Mutations in a minibinder designed against a Leptospira PF10387 family protein

Target, a PF10387 family protein from Leptospira (possibly a single domain): MKKIVSVKPEFESLSVQVKFDSGEDFKFNLSNELFGPIGTELKKRSQFDSVKVDPLRGVIEWDNGFDVCADFLYKQFKKTNQKRTV

Starting binder, 93 residues: GGWFLAEAIDEEGRRYLVAARVSGDRLIIIQYNLKTKRFRVFIRPKEYVEDESEESYKEALSRELGIVEFSNPREVPGVSPDEMAELMIALHQ

Predicted starting complex, target first:
Amino acid sequence: MKKIVSVKPEFESLSVQVKFDSGEDFKFNLSNELFGPIGTELKKRSQFDSVKVDPLRGVIEWDNGFDVCADFLYKQFKKTNQKRTV
Amino acid sequence: GGWFLAEAIDEEGRRYLVAARVSGDRLIIIQYNLKTKRFRVFIRPKEYVEDESEESYKEALSRELGIVEFSNPREVPGVSPDEMAELMIALHQ
Repeated sequence: MKKIVSVKPEFESLSVQVKFDSGEDFKFNLSNELFGPIGTELKKRSQFDSVKVDPLRGVIEWDNGFDVCADFLYKQFKKTNQKRTV
Repeated sequence: GGWFLAEAIDEEGRRYLVAARVSGDRLIIIQYNLKTKRFRVFIRPKEYVEDESEESYKEALSRELGIVEFSNPREVPGVSPDEMAELMIALHQ
């Protein structure tokens, strides 16, 4: 089970920068994940910037109830980390 | 694969509509609180369900959301998450 130790929103690209407990940094673009009433609200800066880490639940969570778990984010990170296998 | 949709009660007795679907590499969960009329959306790896069976979805939802009781489970065609959320609102109205 992977943990996120910090998250930083980047509204201009609808992305979050996360740092895993293993030290890796990862920027994940959320633009294709923002759907429905909950997701549409995050297209406002004040809502998007509310993201924070909940280490006990292993998620990043926005004030409006949108929730992405650390395991999902790490899976996405591993996909982009293929270049390090050389 | 379509949506699993059901009524649900959690450990604290709160009542919801819950919907879950495997789409691509993710499990998408939508929770609609029937009292407050608020949504929550949860993005999880698709591996959080063993398969797309009713029992696998119930097991994942029980684990992720603390649900202790399901009722009226049904399958909904694979509409978009936006369309699923709109349906959940309409079912409550």

The target site combined a hydrophobic patch (F35, P37, I38, F66, V68, F72), a strand running from G65 to C69, and polar residues including E33, R57, D67, D71, K75, Q76 and K79. The binder's fourth strand paired with that target strand, with its third strand, second helix and nearby loops adding contacts. Every structure and binding outcome described here was computed, and none was measured. Each step mutated the current lead, initially the starting binder, and was compared with it.

Step 1, E47Y, was predicted to impair binding. This binder loop residue had formed a salt bridge with target K75, whereas the tyrosine only rested against it. Binder D25 also lost its backbone hydrogen bond to K75, although binder Y48 gained packing with target D71. The bulky ring may have suited this polar edge poorly, and it was dropped.

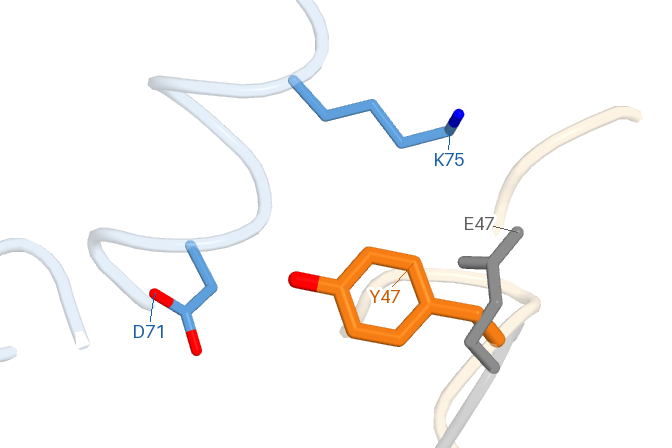
Binder E47Y near target D71 and K75, with the old side chain gray, the new one orange and target residues blue. Here and below, any dashes link polar atoms that lie close in one sampled model; only those that persist from model to model count as bonds in the text.

Step 2 combined Y32R and R40H, and predicted affinity rose. Position 32, in the binder's third strand, made no lasting target contact before or after. In the fourth strand, R40 had formed salt bridges with target E61 and D67 but lay near the like charge of target R57. Histidine instead packed on target G65 and hydrogen-bonded to its backbone. Relief of repulsion might have helped, but neither mutation could be credited alone. Both entered the current lead.

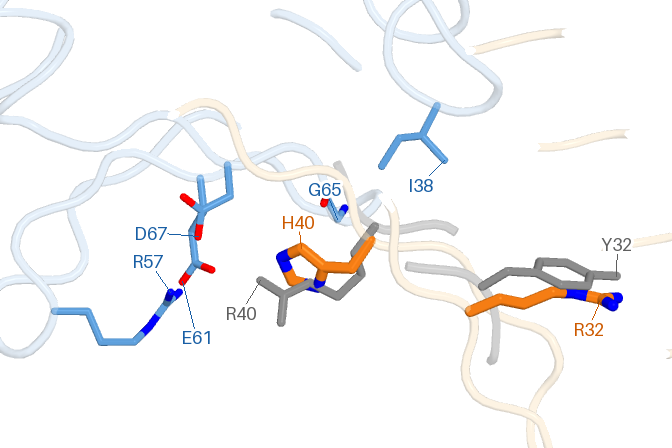
Binder R40H and Y32R, with target I38, R57, E61, G65 and D67.

In step 3, R38S with V41K lowered predicted affinity sharply. Both lay in the binder's fourth strand. R38 had only grazed target D63, N64 and G65, and serine made no steady contact. V41 had packed against target I38 and F66. Lysine kept those contacts and the strand pairing, and reached target F35 and the E33 backbone. Placing a charge among hydrophobic side chains probably outweighed the added contacts, though R38S may have contributed. Neither was kept.

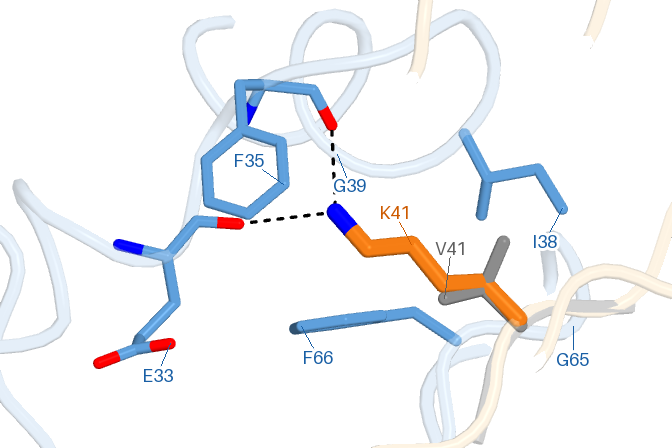
Binder V41K among target E33, F35, I38, G39, G65 and F66.

Step 4, H40I, was predicted to impair binding severely and was discarded. Isoleucine still lay against target G65 but could not form the histidine's hydrogen bond to that backbone. A branched, nonpolar side chain seemed ill suited to a spot bordered by charged target residues.

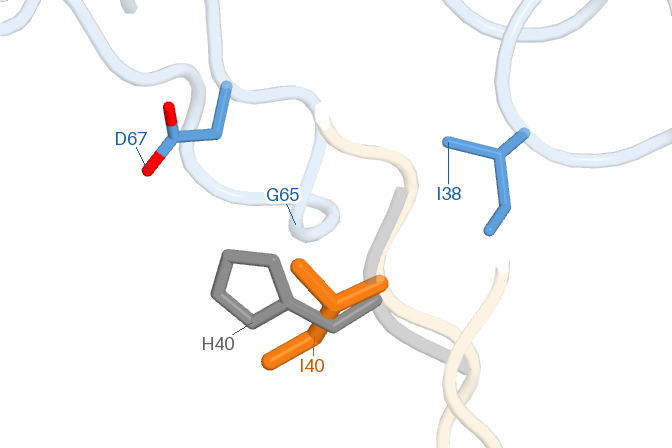
Binder H40I beside target I38, G65 and D67.

Step 5 paired N33D with H40R and left predicted affinity about the same. Binder position 33, in the third strand, had no stable target contact in either form. The restored arginine traded the contacts with target G65 for a salt bridge to target E61, again near target R57. This suggested that either polar residue could serve at position 40, and cautioned against attributing step 2 to histidine alone. The current lead was retained.

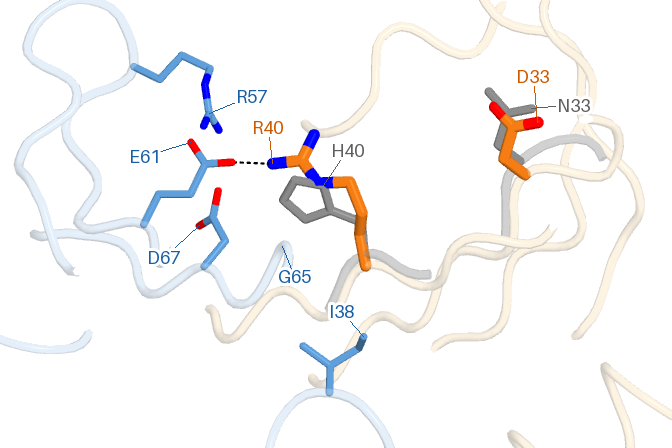
Binder H40R and N33D, with target I38, R57, E61, G65 and D67.

With K58R in step 6, predicted binding was essentially unchanged. This position in the binder's first helix engaged the target with neither side chain, and the exchange preserved its charge. It was not carried forward.

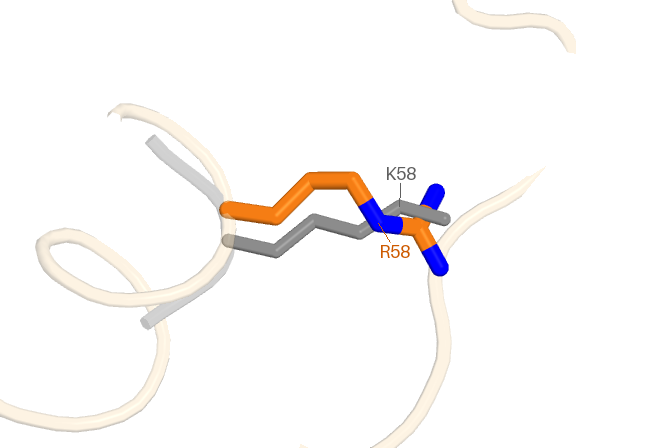
Binder K58R, with no target residue close enough to be drawn.

Predicted affinity fell in step 7, which combined H40R and Y48L. Arginine regained salt bridges to target E61 and D67, along with the unfavorable proximity of target R57. In the binder loop after the fourth strand, Y48 had hydrogen-bonded to target D71, while leucine made no persistent contact. Binder P45 gained packing on target C69. Given step 5, Y48L seemed the likelier cause, and both mutations were set aside.

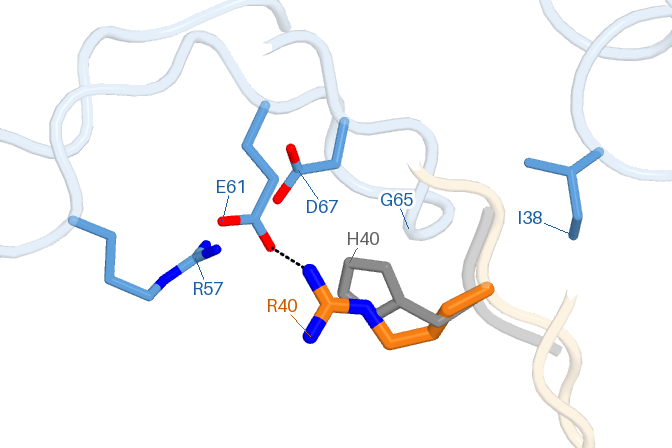
Binder H40R near target I38, R57, E61, G65 and D67.

Step 8 introduced Y48L alone and was predicted to impair binding. The hydrogen bond to target D71 again disappeared with nothing in its place, so this mutation could account for the fall in step 7. Leucine lacks tyrosine's reach and its hydroxyl, a natural partner for a carboxylate. Y48 stayed.

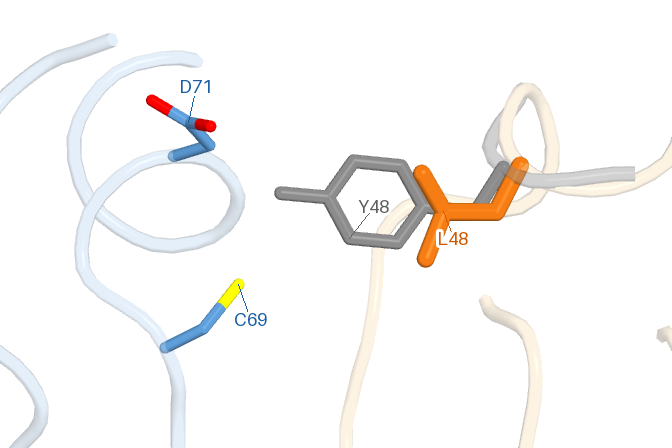
Binder Y48L beside target C69 and D71.

Step 9, D25E, made little difference to predicted affinity. The longer acid in this binder loop preserved the hydrogen bond to target Q76 and the salt bridge to target K79. It added packing on K79 but lost the backbone hydrogen bond to target K75. Either acid apparently suited this basic stretch of helix, and the current lead kept D25.

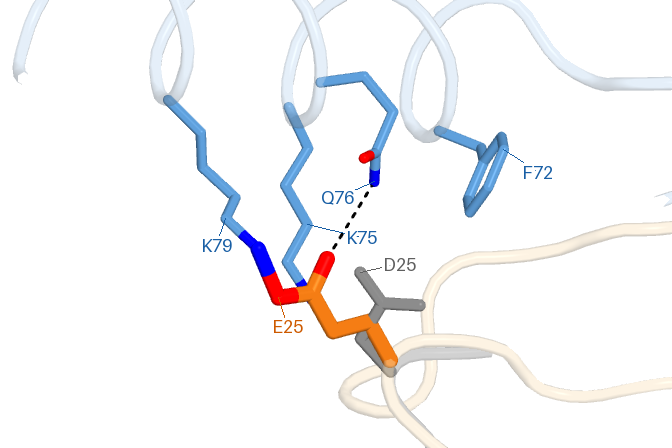
Binder D25E near target F72, K75, Q76 and K79.

In step 10, A85F raised predicted affinity greatly. The alanine, in the binder's second helix, had scarcely reached target P37. Phenylalanine spread across target F35, G36, P37 and I38, while binder D82 gave up its packing on G36. The ring probably buried hydrophobic surface that a methyl group had left uncovered. A85F joined Y32R and R40H in the current lead.

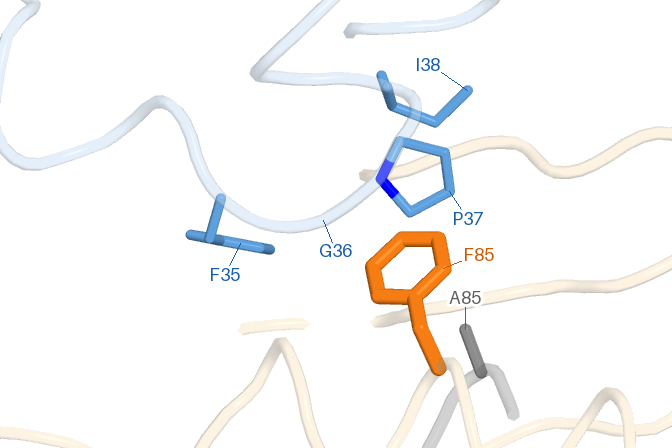
Binder A85F against target F35, G36, P37 and I38.

Step 11, F42N, left predicted binding much as it was and was not adopted. In the binder's fourth strand, F42 had packed against target D67, and asparagine did so too while adding a hydrogen bond. An aromatic ring thus seemed unnecessary here, and the new bond may only have replaced bonds to water.

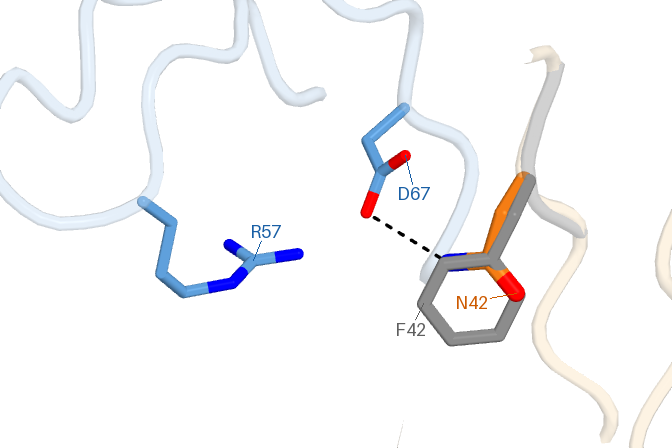
Binder F42N beside target R57 and D67.

Predicted affinity held steady with E47Q in step 12. Glutamine replaced the salt bridge to target K75 with packing, binder P45 also came against K75, and binder D25 lost its backbone hydrogen bond to that lysine. Since E47Y had lost the same polar contacts, those losses alone could not explain step 1, and tyrosine's size or shape became the more plausible cause. E47 was retained.

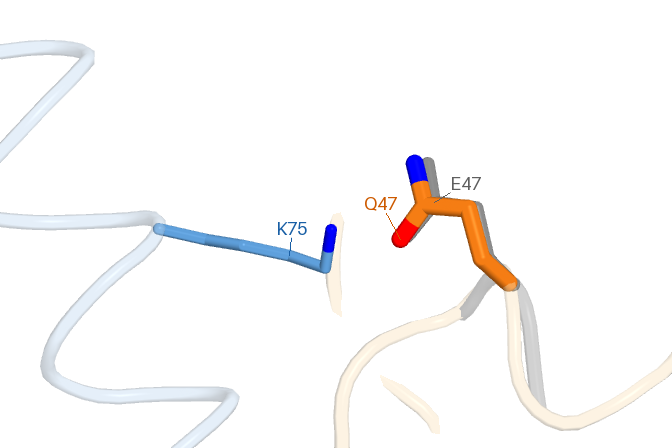
Binder E47Q beside target K75.

Step 13 combined R26G and F85Y, and predicted affinity fell steeply. R26, in the binder's third strand, had packed on target E33 and F72 and formed a salt bridge with E33, whereas glycine merely brushed F72. Tyrosine at position 85 covered the same target residues as phenylalanine. Nearby, binder D25 lost its hydrogen bond to target Q76 but gained packing on target K79, and binder H40 regained its bond to the target G65 backbone. The lost contacts pointed to R26G, although a cost from the added hydroxyl could not be excluded. Both were dropped.

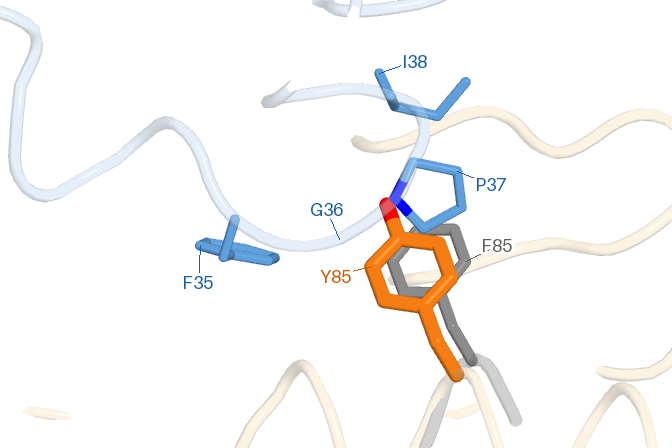
Binder F85Y against target F35, G36, P37 and I38.

I43E, in step 14, was predicted to weaken binding drastically. From the binder's fourth strand, isoleucine had nestled among target F35, F66, V68 and F72. Glutamate kept the backbone pairing with target D67 and C69, but packed only on F66 and approached the like charge of target E33. Lost hydrophobic contact and repulsion probably both contributed, so intact strand pairing was not enough. I43 remained.

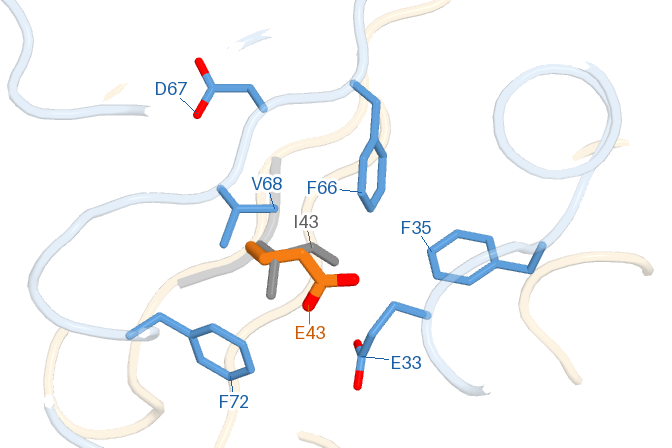
Binder I43E among target E33, F35, F66, D67, V68 and F72.

Step 15, I28L, had no appreciable effect on predicted affinity. Both isomers packed on target F35 from the binder's third strand, suggesting that the branching pattern mattered little there. The current lead was unchanged.

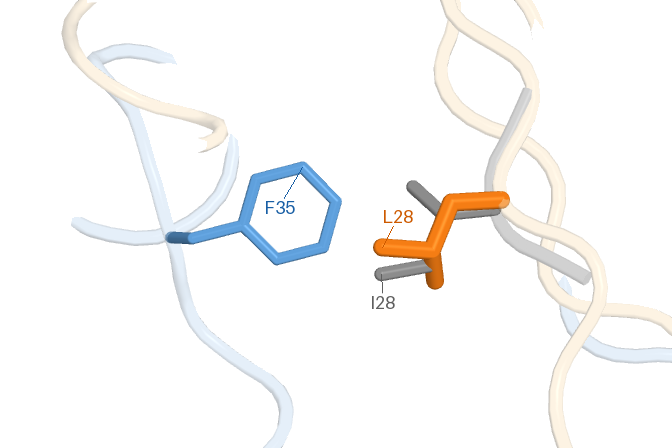
Binder I28L beside target F35.

In step 16, R26N caused a large fall in predicted affinity and was not kept. Asparagine still packed on target F72 but lost the packing and salt bridge with target E33. Neighboring binder D25 also lost its hydrogen bonds to target K75 and Q76. Together with step 13, this suggested that arginine's length and charge both engaged E33 and helped position the adjacent loop.

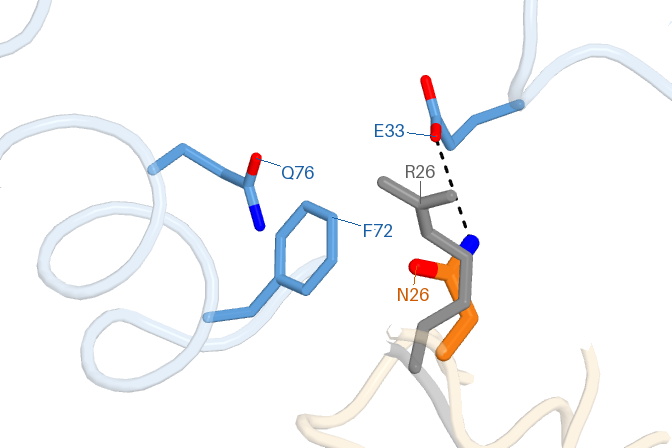
Binder R26N near target E33, F72 and Q76.

The best design overall was that of step 10, carrying Y32R, R40H and A85F. Its predicted binding was far better than that of the starting binder, and its interface was modelled with confidence.

Final binder: GGWFLAEAIDEEGRRYLVAARVSGDRLIIIQRNLKTKRFHVFIRPKEYVEDESEESYKEALSRELGIVEFSNPREVPGVSPDEMFELMIALHQ

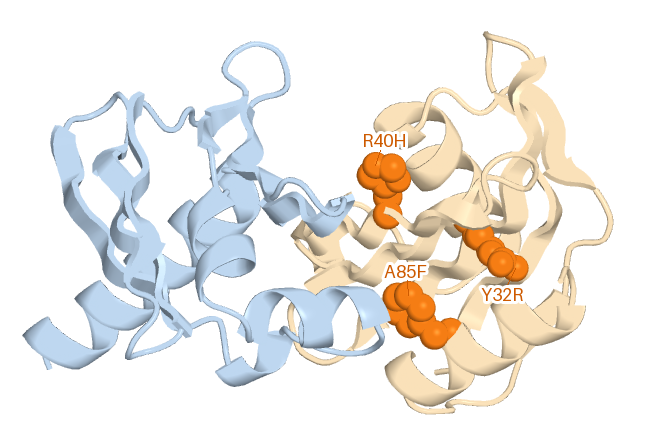
The final complex, with the target pale blue, the binder pale orange and side chains differing from the start as orange spheres.

The predictions favored a binder that paired its fourth strand with target G65 to C69 and covered the adjoining hydrophobic patch. That meant isoleucine at binder position 43, probably a nonpolar residue such as valine at 41, and either isoleucine or leucine at 28. Phenylalanine at 85, lying across target F35 to I38, gave the largest predicted gain.

Around that core, the predictions favored arginine at binder position 26 for target E33 and F72, tyrosine at 48 for target D71, and polar histidine or arginine at 40. There was latitude for either acid at 25, phenylalanine or asparagine at 42, and glutamate or glutamine at 47. They argued against a charge at 43 and probably 41, a short side chain at 26, isoleucine at 40, tyrosine at 47 and leucine at 48.